Biochemist: The target is the secretion system C-terminal sorting domain-containing protein from Flavihumibacter sp. CACIAM 22H1: MLHHFESDFGTSLFYAFEVSTDSLLHQPVQEQPSVGLYPTMSAGPTTLDYFSNTAEKVTVRLVSDPGNQLVEEHIYENLKEGIFQYDLSYLPAQRYYVQVWVKGKMVFNKRLRIVFRQ

The starting nanobody, numbered sequentially, is: QVKLEESGGGSVQAGGSLRLSCAASGHIFDFTVMGWFRQVPGKEREGVARINTLSGNTWYADSVRDRFTISQDNAKNTVYLQMNSLKLEDTAIYYCTLKTFGPNGPGPLYEVWGQGTQVTVSS

The predicted pose of the binder on its target:
Amino acid sequence: MLHHFESDFGTSLFYAFEVSTDSLLHQPVQEQPSVGLYPTMSAGPTTLDYFSNTAEKVTVRLVSDPGNQLVEEHIYENLKEGIFQYDLSYLPAQRYYVQVWVKGKMVFNKRLRIVFRQ
Amino acid sequence: QVKLEESGGGSVQAGGSLRLSCAASGHIFDFTVMGWFRQVPGKEREGVARINTLSGNTWYADSVRDRFTISQDNAKNTVYLQMNSLKLEDTAIYYCTLKTFGPNGPGPLYEVWGQGTQVTVSS
């Protein structure tokens, strides 16, 4: 018995996932904030730049890679602009994603690599 | 104390271009954002473009995106606003701004505004 629609069901879901992610990131979204993260490879220190013309509830998440585990979450209730230094040297040396969410939408997703201090 | 000197304003026909300059002098701190606001008489000031002078990260208002470009000359603490394809609605007083932020928070700790420079676009 095939209790699952073979790849048709899974294929459709996979295709939609890929399209939405790449397409949204390539277009200039004039209503979305500008977000930057630097450096993206660090022994711990990194800086997040956030700029918008409107104050919004902004959620910053740090997610492990691999594992997709939420490591840190910072919620700013009325953020219009700000510069945030993080020191992540307490974390294991591996990859992470820094995500920024506004109005339930992910407006930024950048890979961050924490390396051993030299 | 920081001072801002703006230049480059003037009159131009619609479809034309202008380049604004803003030179900062005085003590410039590490987490500094420079940018441009504009004001049409009788309306509130609105942000036009901003650049983080350390990272180079930029922001543009929707109304000017793809027509205006903000850039910087780090050696001279100067930012530029290249304004192309100007429209009648771009007519305003343009103010240069400098804002300094703390390392762990929203909003500027310190901000300076220029005196403003008039940009007039005619048909």

Structural biologist: The structures and binding effects are all predictions, not measurements, and may be mistaken.

Biochemist: Does P103M+G105F, in the binder's CDR3, improve or worsen binding?

Structural biologist: Neither; it is predicted to be neutral, so the starting design remains the current lead. Met103 rests against target Gln85 as proline does, but the pose shifts and hydrogen bonding to that residue's backbone passes to binder Asn104. Phe105, like glycine, only grazes the target.

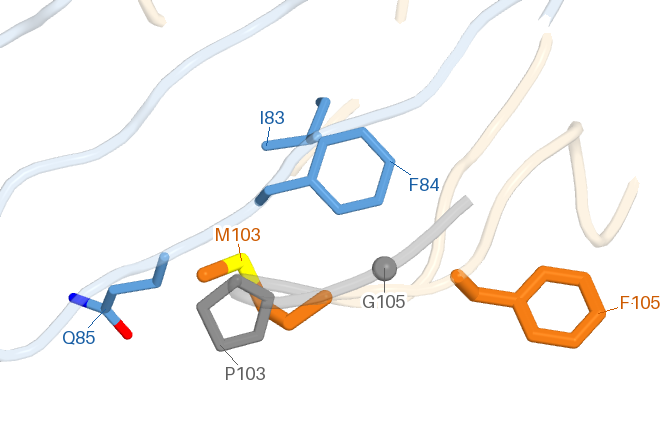
P103M+G105F beside target Ile83, Phe84 and Gln85, with old side chains gray, new ones orange and target residues blue. Throughout, dashed lines are the polar contacts of just the one model drawn; some don't hold up in repeat predictions, and the text doesn't count them.

Biochemist: What is the expected affinity change for F31V+G102Y?

Structural biologist: A decrease. In the current lead, CDR1's Phe31 lies against target Ile83 and Gln85, and CDR3's Gly102 skims Ile83. The candidate cannot be placed reliably, so lost aromatic contact and crowding by tyrosine are only possibilities.

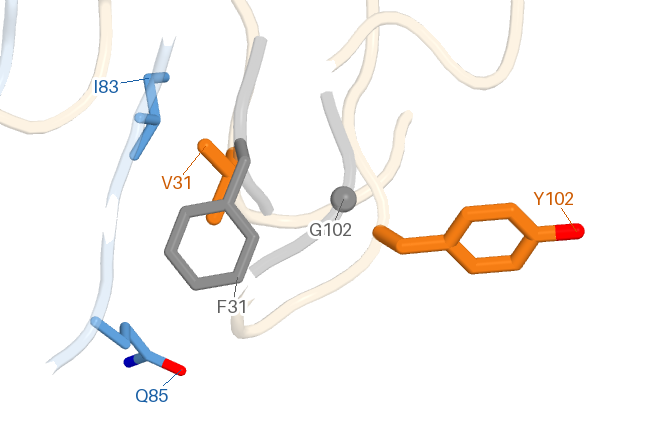
F31V+G102Y overlaid on the earlier pose, with target Ile83 and Gln85.

Biochemist: N57D in CDR2: keep or toss?

Structural biologist: Either; predicted binding is about the same, so Asn57 stays. Aspartate gives up the hydrogen bond to target Ser34 and just brushes Gly36 and Tyr38. Binder Thr58 also loses its backbone bond to Ser34, suggesting neither bond is essential.

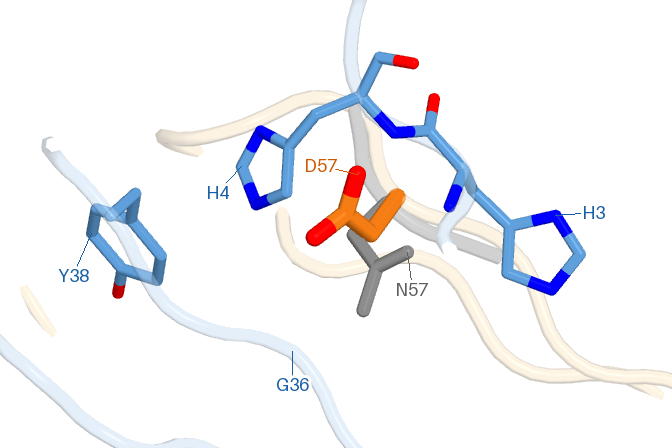
N57D in the new pose, with target His3, His4, Gly36 and Tyr38.

Biochemist: Does G105R bind less or more avidly than the current lead?

Structural biologist: About equally, as modelled, and it is not adopted. Arginine, like glycine, hardly engages target Gly82, Ile83 or Phe84. Elsewhere, binder Asn57 and Phe101 gain contact with target Asp49 and Phe51, respectively, without evident benefit.

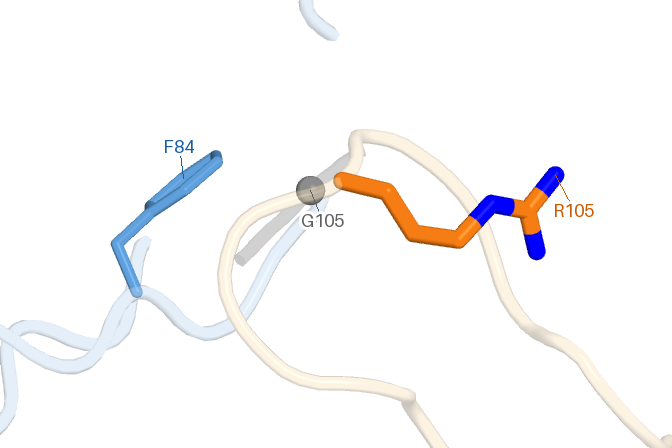
G105R beside target Phe84.

Biochemist: Where does L54Y stand relative to the current lead?

Structural biologist: Ahead in predicted binding, so it takes over. CDR2's Leu54 scarcely reaches target Tyr38, whereas tyrosine settles against it. Contact between the rings may help, though binder Phe31 also gains contact with target Thr47, and CDR3's backbone hydrogen bonds rearrange.

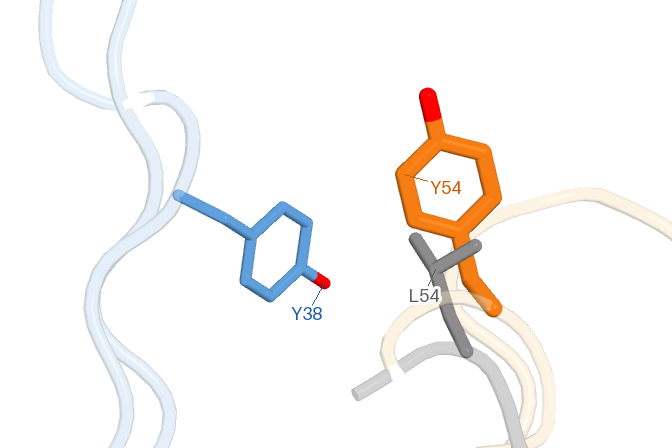
L54Y beside target Tyr38.

Biochemist: Does N57H improve or worsen binding?

Structural biologist: It worsens predicted binding and is set aside. Histidine exchanges asparagine's hydrogen bond to target Ser34 for one to Val35's backbone. Binder Thr58 loses its Ser34 bond, but that also happens with the neutral N57D, so the contacts leave the decline unexplained.

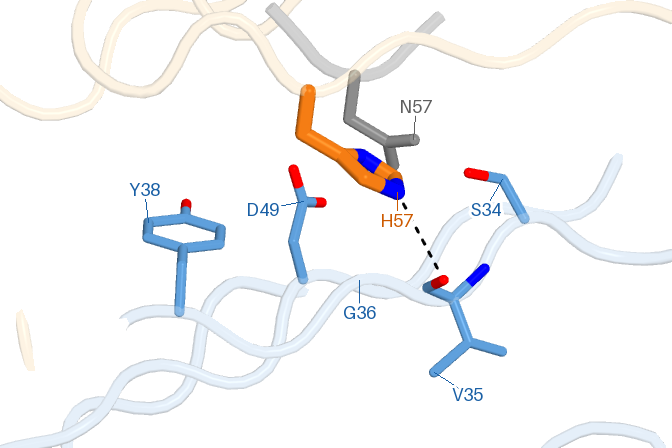
N57H with target Ser34, Val35, Gly36, Tyr38 and Asp49.

Biochemist: What affinity change is expected for W59Y?

Structural biologist: A predicted increase, making this the current lead. CDR2's Trp59 contacts target Ser34, Phe51 and Asn53 and hydrogen-bonds to Gln32's backbone. Tyrosine lies along the Ser34, Val35 and Gly36 strand, retains Phe51 and hydrogen-bonds to Asp49. A smaller ring with a hydroxyl seems to suit this surface. The pose shifts, bringing binder Val33 and Phe101 against target Phe51, although binder Tyr54 loses its packing against target Tyr38.

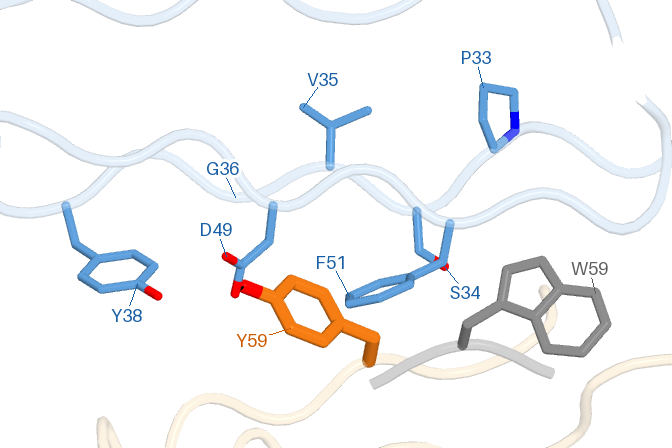
W59Y with target Ser34, Val35, Gly36, Asp49 and Phe51.

Biochemist: Y59H: keep or toss?

Structural biologist: Toss; computed binding worsens greatly. Histidine still meets target Ser34 and Phe51, but engages Gln32, Pro33 and Ser52 instead of Val35, Gly36 and Asp49. It is probably too short to cover the strand and reach Asp49 as tyrosine does.

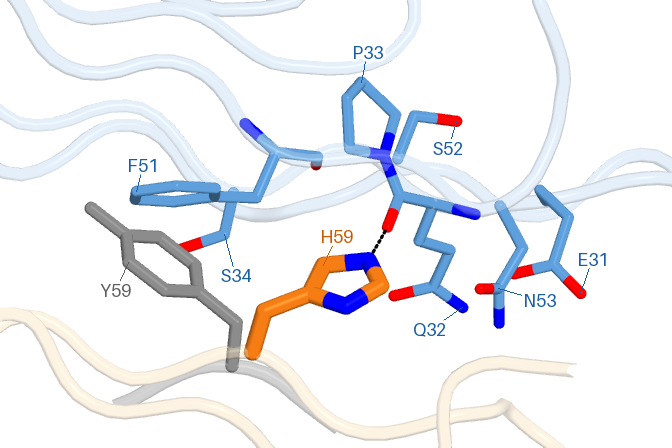
Y59H in the new pose, with target Gln32, Pro33, Ser34, Phe51 and Ser52.

Biochemist: Does P108Y, in CDR3, bind less or more avidly?

Structural biologist: Less avidly, by prediction. Proline only skims target Glu81, while tyrosine presses against it and forms a hydrogen bond. Binder Gly107, however, loses its backbone bond to Glu81. L54Y tolerates that loss, so the cost may instead lie in removing proline's restraint on the loop.

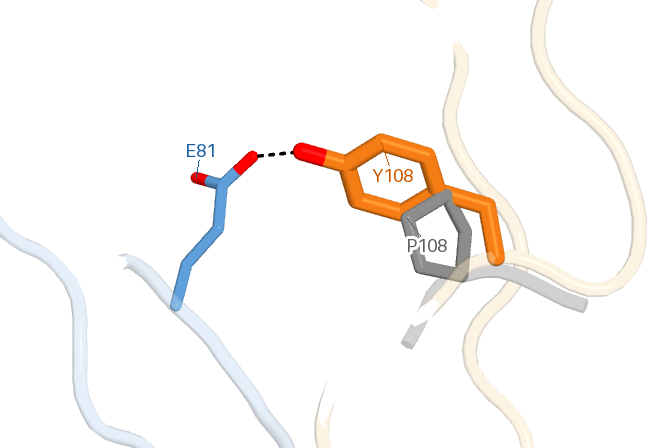
P108Y beside target Glu81.

Biochemist: Where does R50N+N52Q stand against the current lead?

Structural biologist: Far behind in predicted binding, with no dependable pose. In the current lead's CDR2, Arg50 lies against target Phe51 and forms a salt bridge with Glu81, while Asn52 hydrogen-bonds to target Tyr38 and Asp49. Removing the charge or lengthening the amide could disrupt this network; the pair cannot tell us which matters.

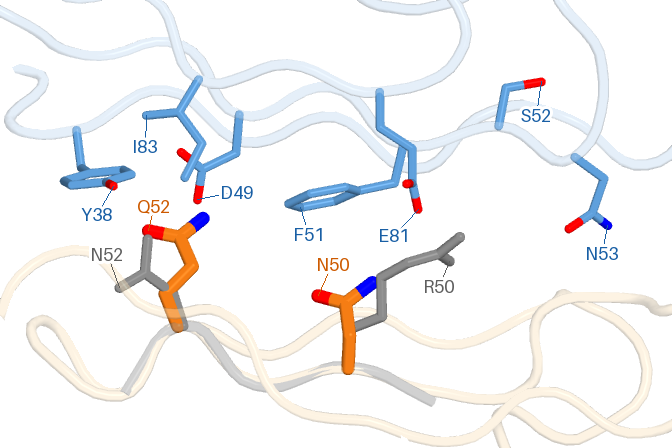
R50N+N52Q overlaid on the earlier pose, with target Tyr38, Asp49, Phe51 and Glu81.

Biochemist: Does F31L+P103D improve or worsen binding?

Structural biologist: It is predicted to worsen it sharply. Local contacts hardly explain this: Leu31 still meets target Ile83 and Gln85, and Asp103 keeps the backbone bond to Gln85. Farther away, binder Tyr59 loses target Val35 and Gly36, and binder Phe101 loses target Phe51, so the mutations may together loosen the central packing.

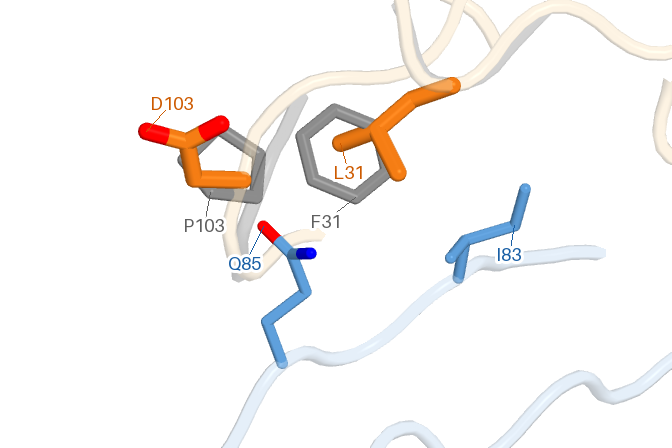
F31L+P103D in the new pose, with target Ile83 and Gln85.

Biochemist: What is the expected affinity change for N57H+N104T?

Structural biologist: An increase, according to the prediction, and both mutations join the current lead. Each replaces an asparagine making only glancing contact. His57 rests against target Tyr38, while Thr104 contacts target Gln85 and hydrogen-bonds to its backbone. Binder Pro103 loses its bond there, but Gly105 gains a backbone bond to target Ile83, and binder Pro106 meets target Phe84.

Branched threonine may help seat CDR3 along this strand. Still, N104T is never tried alone, and the unfavorable lone N57H predates Tyr59, so neither earns sole credit.

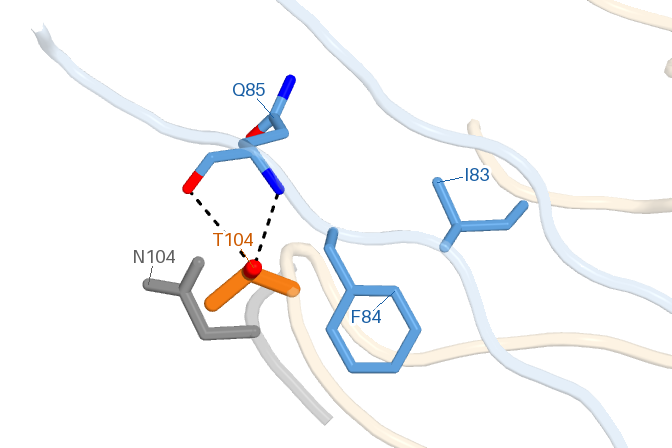
N104T beside target Ile83, Phe84 and Gln85.

Biochemist: N52L: keep or toss?

Structural biologist: Either; modelled binding is essentially unchanged, so Asn52 stays. Leucine trades hydrogen bonds with target Tyr38 and Asp49 for nonpolar contact with Phe51, which may compensate, even though binder Phe31, Val33 and Ser55 lose some packing.

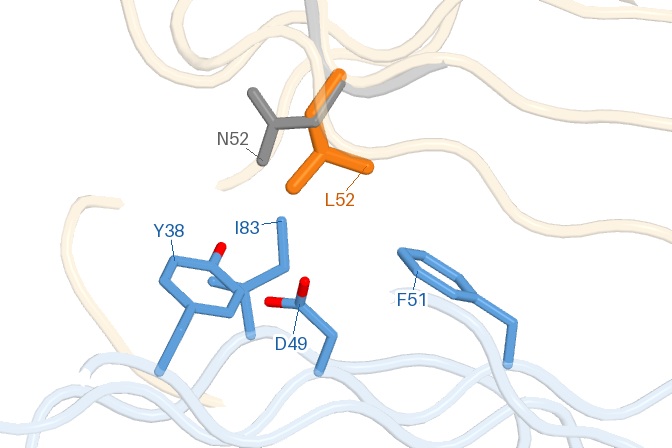
N52L in the new pose, with target Tyr38, Asp49, Phe51 and Ile83.

Biochemist: Does F101Q bind less or more avidly?

Structural biologist: Far less avidly, in the prediction. CDR3's Phe101 spans target Phe51, Glu81, Gly82 and Ile83. Flexible, polar glutamine is probably a poor substitute against Phe51 and Ile83, though this candidate has no trustworthy pose to inspect.

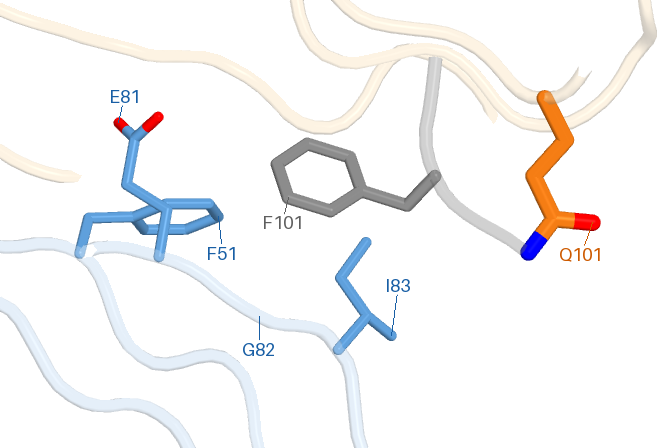
F101Q overlaid on the earlier pose, with target Phe51, Glu81, Gly82 and Ile83.

Biochemist: Where does Y59T stand relative to the current lead?

Structural biologist: Far behind in computed binding. Of tyrosine's contacts, threonine retains only target Ser34. The pose moves, and binder Val33 and Phe101 lose target Phe51. A new salt bridge between binder Arg50 and target Asp49 does not rescue it. Apparently a hydroxyl is insufficient without the ring's reach and surface.

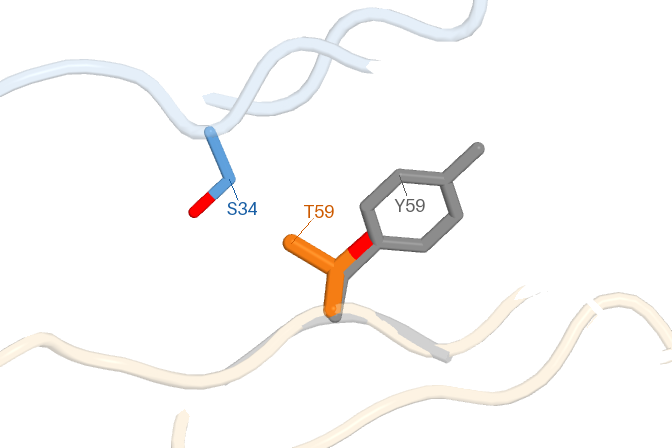
Y59T in the new pose, with target Ser34.

Biochemist: Does F31Y improve or worsen binding?

Structural biologist: Neither; the prediction looks neutral, so Phe31 stays. Tyrosine replaces packing against target Gln85 with a hydrogen bond to it, seemingly an even exchange.

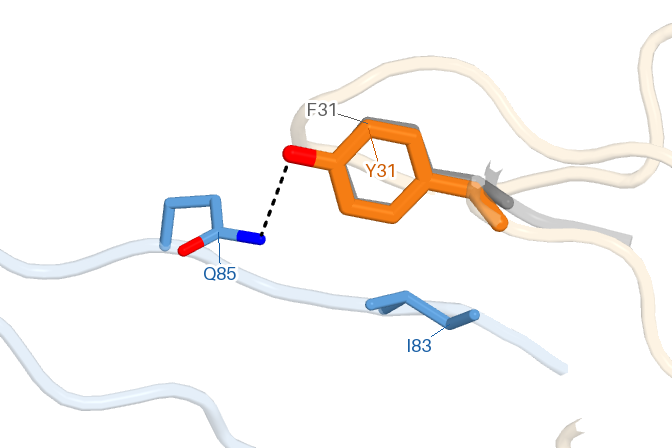
F31Y beside target Ile83 and Gln85.

Biochemist: Which design comes out best overall?

Structural biologist: The one carrying L54Y+N57H+W59Y+N104T, predicted to bind far better than the start, with a confidently modelled interface: QVKLEESGGGSVQAGGSLRLSCAASGHIFDFTVMGWFRQVPGKEREGVARINTYSGHTYYADSVRDRFTISQDNAKNTVYLQMNSLKLEDTAIYYCTLKTFGPTGPGPLYEVWGQGTQVTVSS

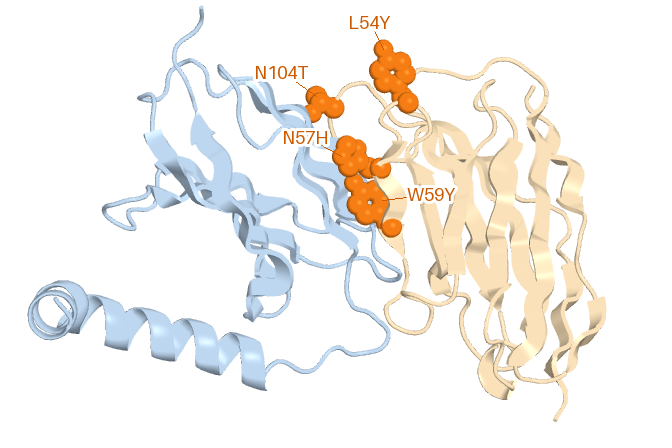
The final complex, with the target pale blue, the binder pale orange and side chains that differ from the start as orange spheres.

Biochemist: What does this target want from a binder?

Structural biologist: The predictions favor aromatic side chains around target Phe51. Binder position 59 does best with tyrosine, which covers the target strand from Ser34 to Gly36 and bonds to Asp49, while binder Phe101 links target Phe51 to Ile83. Binder Arg50 and Lys99 offer positive charges to target Glu81, though neither is tested alone. Binder Tyr54 is favored, as is His57 paired with Thr104, with CDR3 hydrogen-bonding along the target backbone from Glu81 to Gln85.

Binder positions 52 and 105 tolerate some change, and 31 accepts tyrosine. The predictions argue against histidine or threonine at 59, glutamine at 101 and tyrosine at 108, and against the paired mutations that remove Arg50 or the ring at 31. An added hydrogen bond does not by itself mean better predicted binding.